User: My target is acetylxylan esterase from Blautia luti: MTVAMLRENAQNWAIDPDKIAVADFSAEGNLAGQLSVYWKKEWLEKETGYSSEMMKPNIAILAYPMLDCVKASGRTAINAWVNRAMLGEDATEERLKKVSPLYQVNSDVPPTFIWHTTEDTFVPVENSLAYVMELQKNQIPYEVHIYQKGEHGFALGDERTDSMPNHSQVNEQGATWVKLSLGWMRQIGFMK

My starting design is a 64-residue minibinder: MKFKRISDFFDPSFSRFDPFGEILEKEFSSSLALLLFFTDEDGNKFVYPFRKVDGKLEVYERKL

In silico complex, binder last:
Amino acid sequence: MTVAMLRENAQNWAIDPDKIAVADFSAEGNLAGQLSVYWKKEWLEKETGYSSEMMKPNIAILAYPMLDCVKASGRTAINAWVNRAMLGEDATEERLKKVSPLYQVNSDVPPTFIWHTTEDTFVPVENSLAYVMELQKNQIPYEVHIYQKGEHGFALGDERTDSMPNHSQVNEQGATWVKLSLGWMRQIGFMK
Amino acid sequence: MKFKRISDFFDPSFSRFDPFGEILEKEFSSSLALLLFFTDEDGNKFVYPFRKVDGKLEVYERKL
């Protein structure tokens, strides 16, 4: 819905309706990932009232994404359990797969930039590694960066780590993802 | 469905994207749009359209 509203307002907002990026830094389901795999589905057209083309993201940028609610571990196991409870009597493995972008990758997924760290204890790096393998199988253009160091959500200021709000000095390698994502956008022609 | 414009530096949600805001103002084309999805510590979900108007970054917010 939100992407379609941007397209409806493109002329009024002076934006190119064919150059819409979606990004997500969420540990509780990845909305950009879900939109990436579902934007062309007919049932989503019925639910939103927008055509598939109005909902299409042109690229996706996924930061330490939770993409697998079925095999969730660490803190994502708690979130996946909550999602199962919220789905009610339909909280089967098949329903969890439907809300997990990992199991829904198809040839219509947009070009994707994804990054993660191996030390993320909140969302295990397997979420990104498995997703990239599915992108590869479907011949989706992608770039992936896996860093060793970095806690989940370091851009959010993790207060649980005893008030270390500025990780820029500790995570110089992880911070490169911003420049790398912009370079990738230029390389694929999304921006100049 | 309305988006609320974020107009100052005192919005805690915008401050979480300060590294992006600085880079977007330097690098983003005026014709591009970025939709940033975010979930806060309390589980509230938001969407932030970013766009550049006359060389200045505009950010809007909608709670999902």
């Amino acid at each position: 819905m939100t992407v379609a509203m941007l397209r409806e307002n493109a002329q009024n907002w002076a934006i190119d309706p064919d150059k819409i990026a979606v990004a997500d830094f969420s540990a509780e389901g990845n909305l950009a990932g879900q939109l990436s795999v579902y934007w062309k589905k007919e049932w989503l057209e019925k639910e939103t009232g927008y055509s598939s083309e109005m909902m299409k993201p042109n690229i996706a940028i996924l930061a330490y994404p939770m993409l697998d609610c079925v095999k969730a571990s660490g803190r994502t196991a708690i979130n996946a359990w909550v999602n199962r409870a919220m789905l009610g009597e339909d909280a089967t493995e098949e329903r969890l797969k439907k809300v997990s972008p990992l199991y829904q990758v198809n040839s219509d997924v947009p070009p994707t930039f994804i990054w993660h760290t191996t030390e993320d204890t909140f969302v295990p790096v397997e979420n990104s590694l498995a997703y990239v393998m599915e992108l590869q199988k479907n011949q989706i253009p992608y770039e992936v960066h896996i860093y060793q160091k970095g806690e989940h959500g370091f851009a959010l200021g993790d207060e649980r780590t005893d008030s270390m709000p500025n990780h820029s000095q500790v995570n110089e390698q992880g911070a490169t993802w911003v420049k790398l994502s912009l370079g990738w956008m230029r390389q694929i022609g999304f921006m100049k | 469905m309305k988006f609320k414009r974020i107009s100052d530096f005192f919005d805690p949600s915008f401050s979480r994207f300060d590294p992006f805001g600085e880079i977007l103002e330097k690098e983003f084309s005026s014709s591009l749009a970025l939709l940033l999805f975010f979930t806060d510590e309390d589980g509230n979900k938001f969407v932030y359209p970013f766009r550049k108007v006359d060389g200045k970054l505009e950010v809007y917010e909608r709670k999902l």

How does it sit?

Expert: The structures and binding verdicts here are all computed, not measured. The binder's second strand pairs with a target strand, with A33, L35 and F37 making backbone hydrogen bonds to target K19, A21 and A23. On the binder's helix, F20 rests against target W177, I23 meets target V178 and L182, and E27 forms a salt bridge with target R186.

User: What's the likely effect of S30L, A33D and K45W as a first step?

Expert: Likely a loss in binding. The variant cannot be placed reliably. A33 lies against target I15, where a charge may be poorly tolerated, but any of the substitutions could be responsible.

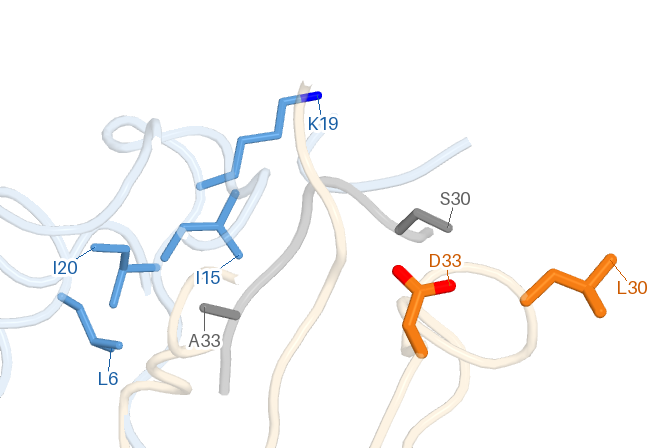
A33D and S30L overlaid on the earlier pose near target I15 and K19, with old side chains gray, new ones orange and target residues blue. These views use one predicted model apiece and draw its polar contacts as dashes; the discussion ignores those that don't recur across predictions.

User: How do F20M, E27L and F37V affect the thermodynamic favourability of binding?

Expert: It is predicted to go down, and no dependable binding arrangement emerges. Leucine cannot keep the salt bridge to target R186, and valine probably underfills the ring's site among target V22, L31 and A32.

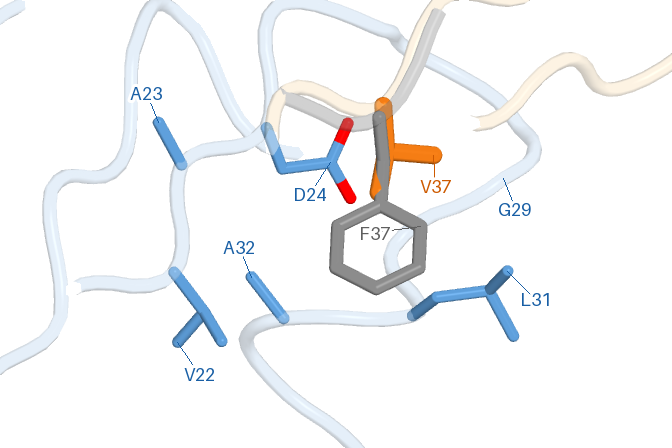
F37V beside target V22, D24, L31 and A32.

User: Is the F20H, R51E variant stronger than the parent sequence?

Expert: No, it is predicted to be weaker, so the starting design stays. Its placement is uncertain, but histidine may suit target W177 less well, and glutamate cannot donate arginine's hydrogen bond to the target's W13 backbone.

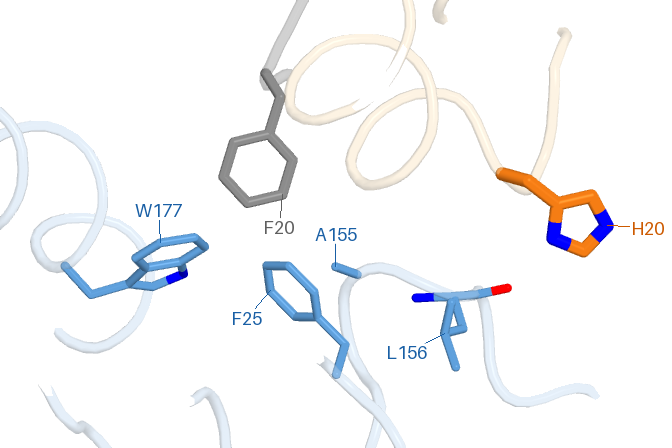
F20H overlaid on the earlier pose near target F25, L156 and W177.

User: Would you expect S31G and L35V to loosen the binder's hold?

Expert: No, the modelled hold tightens greatly, and this becomes the parent sequence. G31 keeps the backbone bond to target D16. V35 retains its strand pairing and contact with target T2 but leaves target V3, L6 and V22. Meanwhile, binder F17 gains target F25, and P19 gains target L156 and R160. Smaller strand residues may let the helix settle closer, though neither substitution is tested alone.

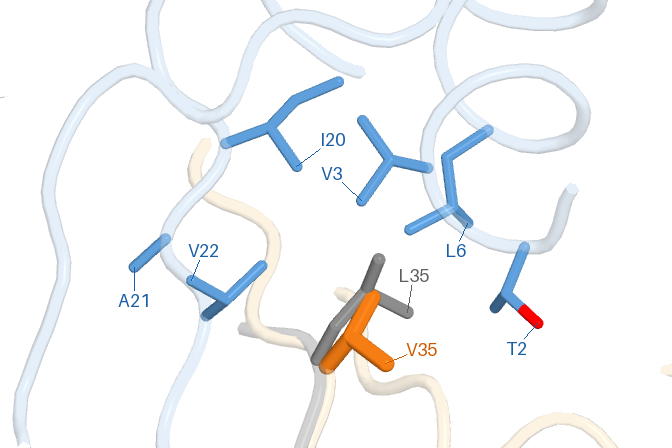
L35V among target T2, V3, L6 and V22.

User: Would ordering R16E with E22Y give me a better binder?

Expert: No, a much worse one is predicted. R16 only grazes the target, and E16 makes no lasting contact. Y22 gives up the salt bridge to target R160, a plausible cost, and binder F17 loses target F25.

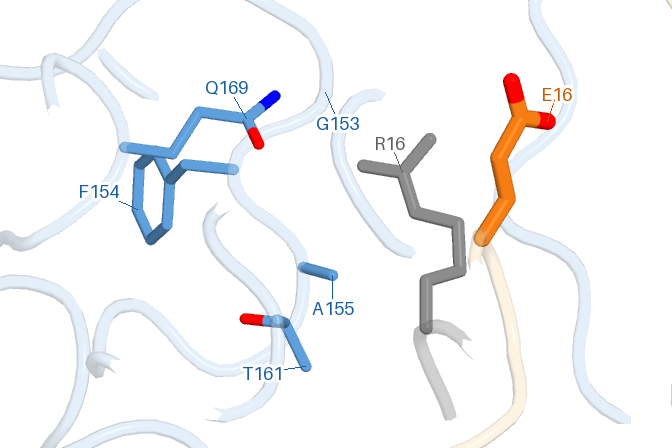
R16E near target G153 and T161.

User: What's the likely effect of A33G and F38W?

Expert: Likely a large loss in binding. G33 keeps its backbone bonds but lacks the methyl group that touched target I15 and I20. W38 reaches target F25 and L156, while neighbouring binder T39 loses contacts with target S26. A cavity, a more flexible strand or the bulkier ring could each contribute.

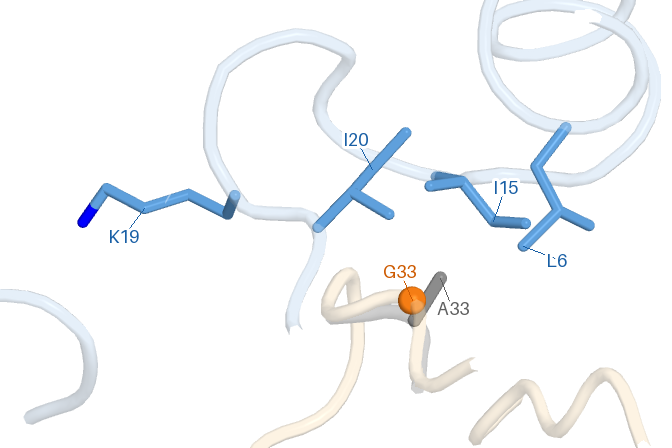
A33G beside target I15 and I20.

User: How do R16V, A33W and V53F affect the favourability of binding?

Expert: It drops sharply in the prediction. V16 meets target L156, and W33 reaches target L6 and W13 while leaving I20. However, F53 loses valine's contact with target A14, and binder T39 loses its backbone bond to target S26. The added bulk may disturb how the strands sit.

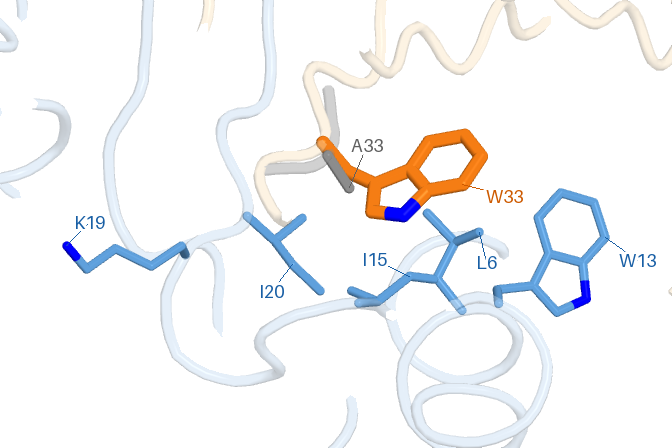
A33W among target L6, W13 and I15.

User: Is the G31V, F38L variant stronger than the parent sequence?

Expert: No, it is predicted to be far weaker, with no trustworthy bound structure. F38 only brushes the target in the parent sequence, whereas G31 bonds to target D16. Branched valine might strain that backbone pairing.

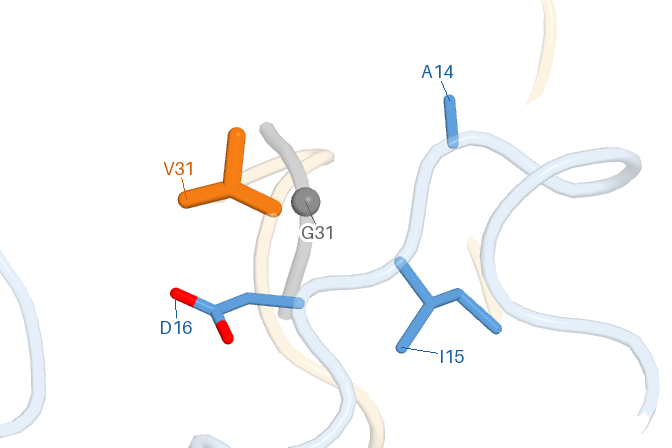
G31V beside target A14, I15 and D16.

User: Would you expect P19E, V35L and T39V to loosen the hold?

Expert: Yes, I'd expect it to loosen considerably. L35 recovers target V3, L6 and V22, but E19 sheds most of proline's packing against target L156, R160 and T161, and binder E22 loses its salt bridge. V39 touches target L31 but drops threonine's hydrogen bonds. The extra strand packing apparently fails to offset these losses.

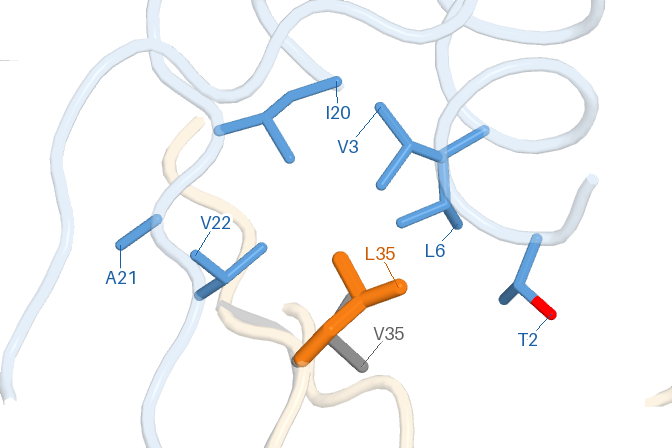
V35L among target T2, V3, L6 and V22.

User: Would ordering P19M with E22R improve on what I have?

Expert: No, it is predicted to bind much worse. M19 keeps target L156 and R160 but loses T161. R22 replaces the acidic partner of target R160 with a like charge and makes no stable contact, suggesting that the charge pairing helps.

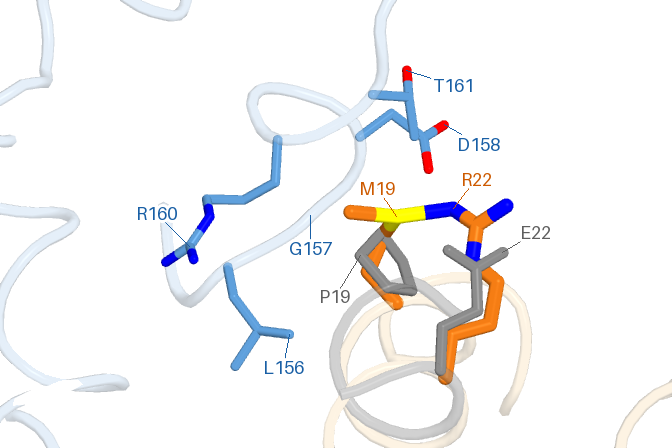
P19M and E22R near target L156, R160 and T161.

User: What's the likely effect of F37H and V47I?

Expert: Likely a large loss in binding. I47 touches target T2, as valine did. H37 hydrogen-bonds to target D24 but loses packing with target V22 and A32 and backbone pairing with target A23 and F25. This site seems to prefer a larger, more hydrophobic ring.

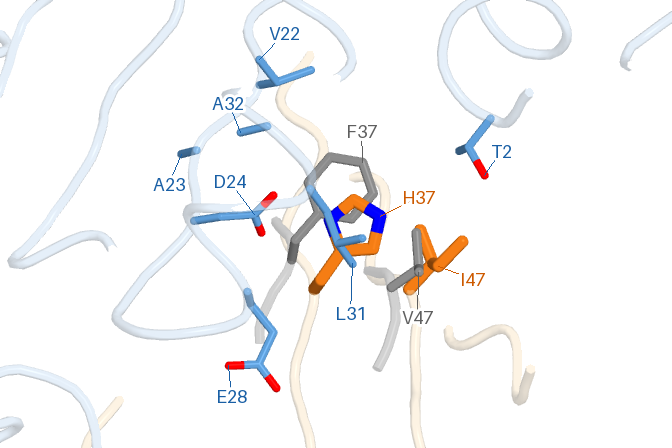
F37H and V47I with target T2, D24, E28 and L31.

User: How is binding favourability affected by F20L, L32V and R51K?

Expert: It is computed to go down. L20 loses target W177, V32 loses target K19 and M191, and K51 lies against target W13 without arginine's hydrogen bond. The smaller side chains may lack the necessary reach.

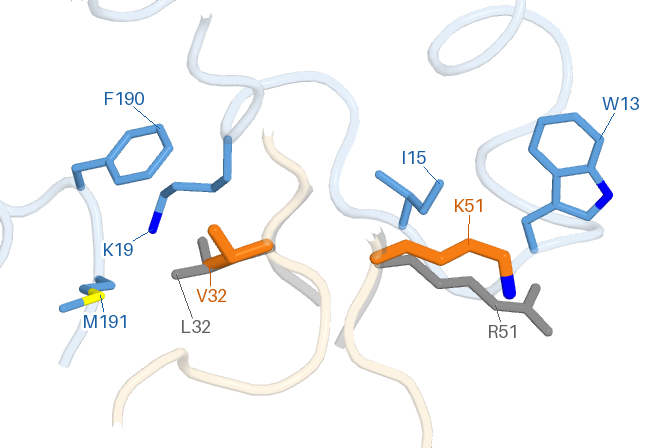
L32V and R51K with target W13, I15, F190 and M191.

User: Is the G21A, T39V variant stronger than the parent sequence?

Expert: Yes, it is predicted to be stronger, and both substitutions carry forward. V39 gives up threonine's side-chain hydrogen bonds and adds target L31, this time keeping the backbone bond to target S26. A21, like glycine, stays off the target but may stabilise the helix. Binder F20 gains target F25 while P19 loses its packing, so the contacts offer no single explanation.

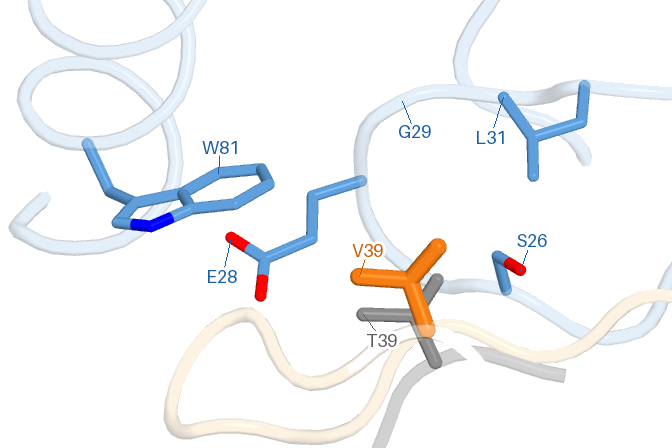
T39V beside target S26, E28 and L31.

User: Would you expect F20L, F37Y and P49L to loosen the hold?

Expert: Yes, the modelled hold loosens, and the binder shifts. L20 trades target F25 and W177 for L156, Y37 keeps its backbone pairing but leaves target V22, and L49 loses target T2. The shift makes individual effects hard to separate.

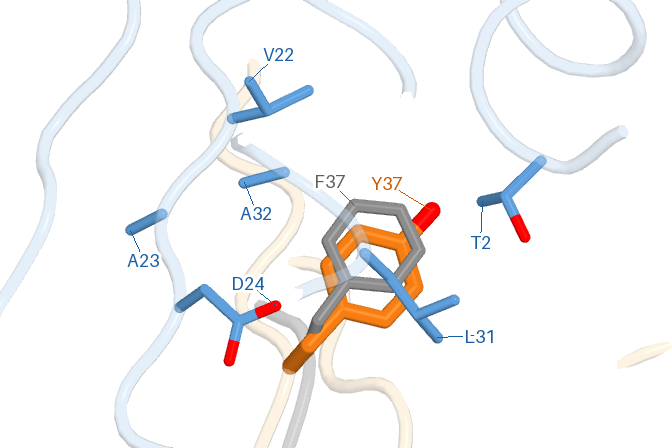
F37Y near target V22, D24, L31 and A32.

User: Would ordering F37W, F38Y and P49N give me a better binder?

Expert: No, expect a far worse one. W37 loses target D24, Y38 now only skims target F25, and N49 loses target T2. Binder F20 also leaves target W177, so the larger rings may unsettle the wider interface.

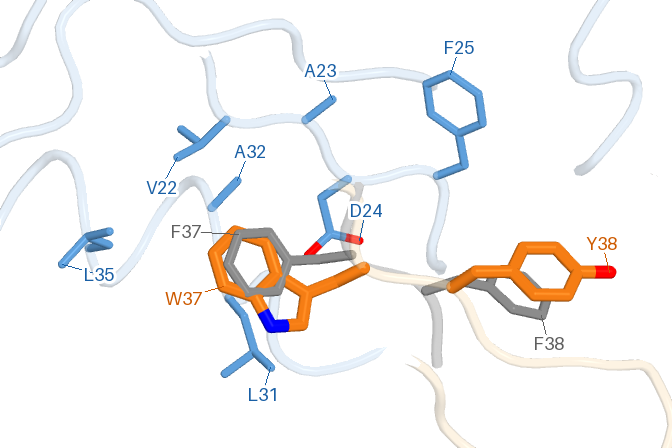
F37W and F38Y with target V22, D24, F25 and L31.

User: What's the likely effect of F3W, R16K and F38L?

Expert: Likely no real change, so the parent sequence stays. W3 adds target L6, L38 keeps target F25, and K16 gains hydrogen bonds to target G153 and Q169. Those bonds may merely replace bonds to water, or be offset as binder F20 and V39 lose some packing.

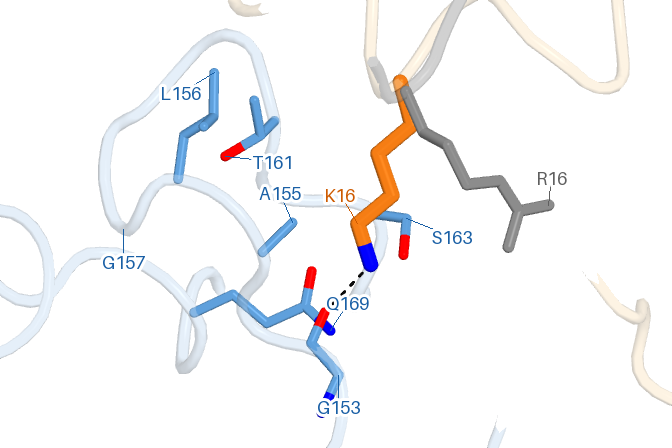
R16K near target G153, T161 and Q169.

User: How do I23R, L32I and F37Y affect the favourability of binding?

Expert: It is predicted to go up, and the substitutions are kept. R23 retains target V178 and adds L182, presumably through its long aliphatic stem. I32 keeps target F190 and M191 but leaves K19, while Y37 preserves phenylalanine's contacts. Binder P19 and E22 re-engage target R160, which may help, though no substitution can be credited alone.

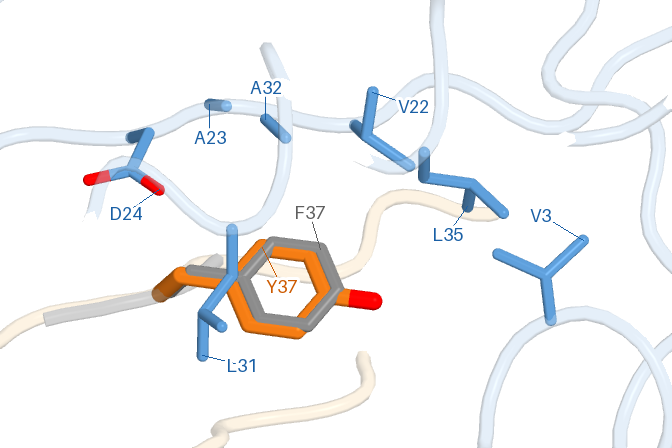
F37Y among target V22, D24, L31 and A32.

User: Which design comes out best overall?

Expert: The one carrying G21A, I23R, S31G, L32I, L35V, F37Y and T39V. It has a confidently modelled interface and is predicted to bind far better than the start: MKFKRISDFFDPSFSRFDPFAERLEKEFSSGIALVLYFVDEDGNKFVYPFRKVDGKLEVYERKL

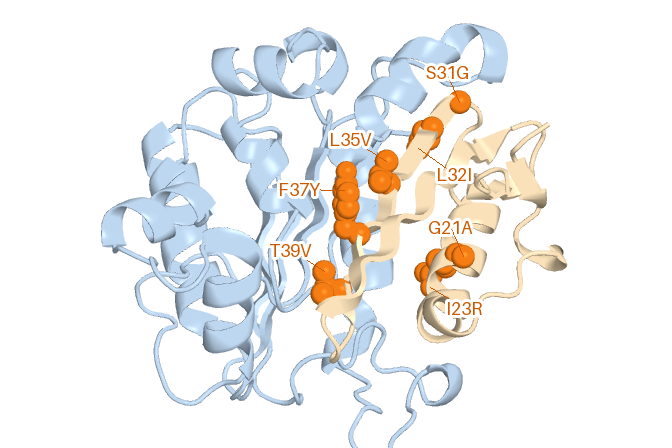
The final complex, with the target pale blue, the binder pale orange and side chains that differ from the start as orange spheres.

User: What does this target want from a binder?

Expert: The predictions favour intact backbone pairing along binder positions 31 to 39, with compact side chains at several points: glycine at 31, alanine at 33 against target I15 and I20, and valine at 35 and 39. Position 37 suits phenylalanine or tyrosine among target V22, L31 and A32, while 32 suits leucine or isoleucine against target F190 and M191.

On the binder's helix, they favour P19 by target L156, F20 against target W177, and acidic E22 and E27 opposite target R160 and R186. On the third strand, binder R51 supplies a hydrogen bond to the target's W13 backbone.

They disfavour variants that resize binder position 33, put valine at 31, remove the acid at 22, replace P19, F20, P49 or R51, or put valine, histidine or tryptophan at 37. Because every step combines substitutions, these preferences are inferences. Overall, the predictions favour keeping strand and helix seated together over adding local contacts through bulk.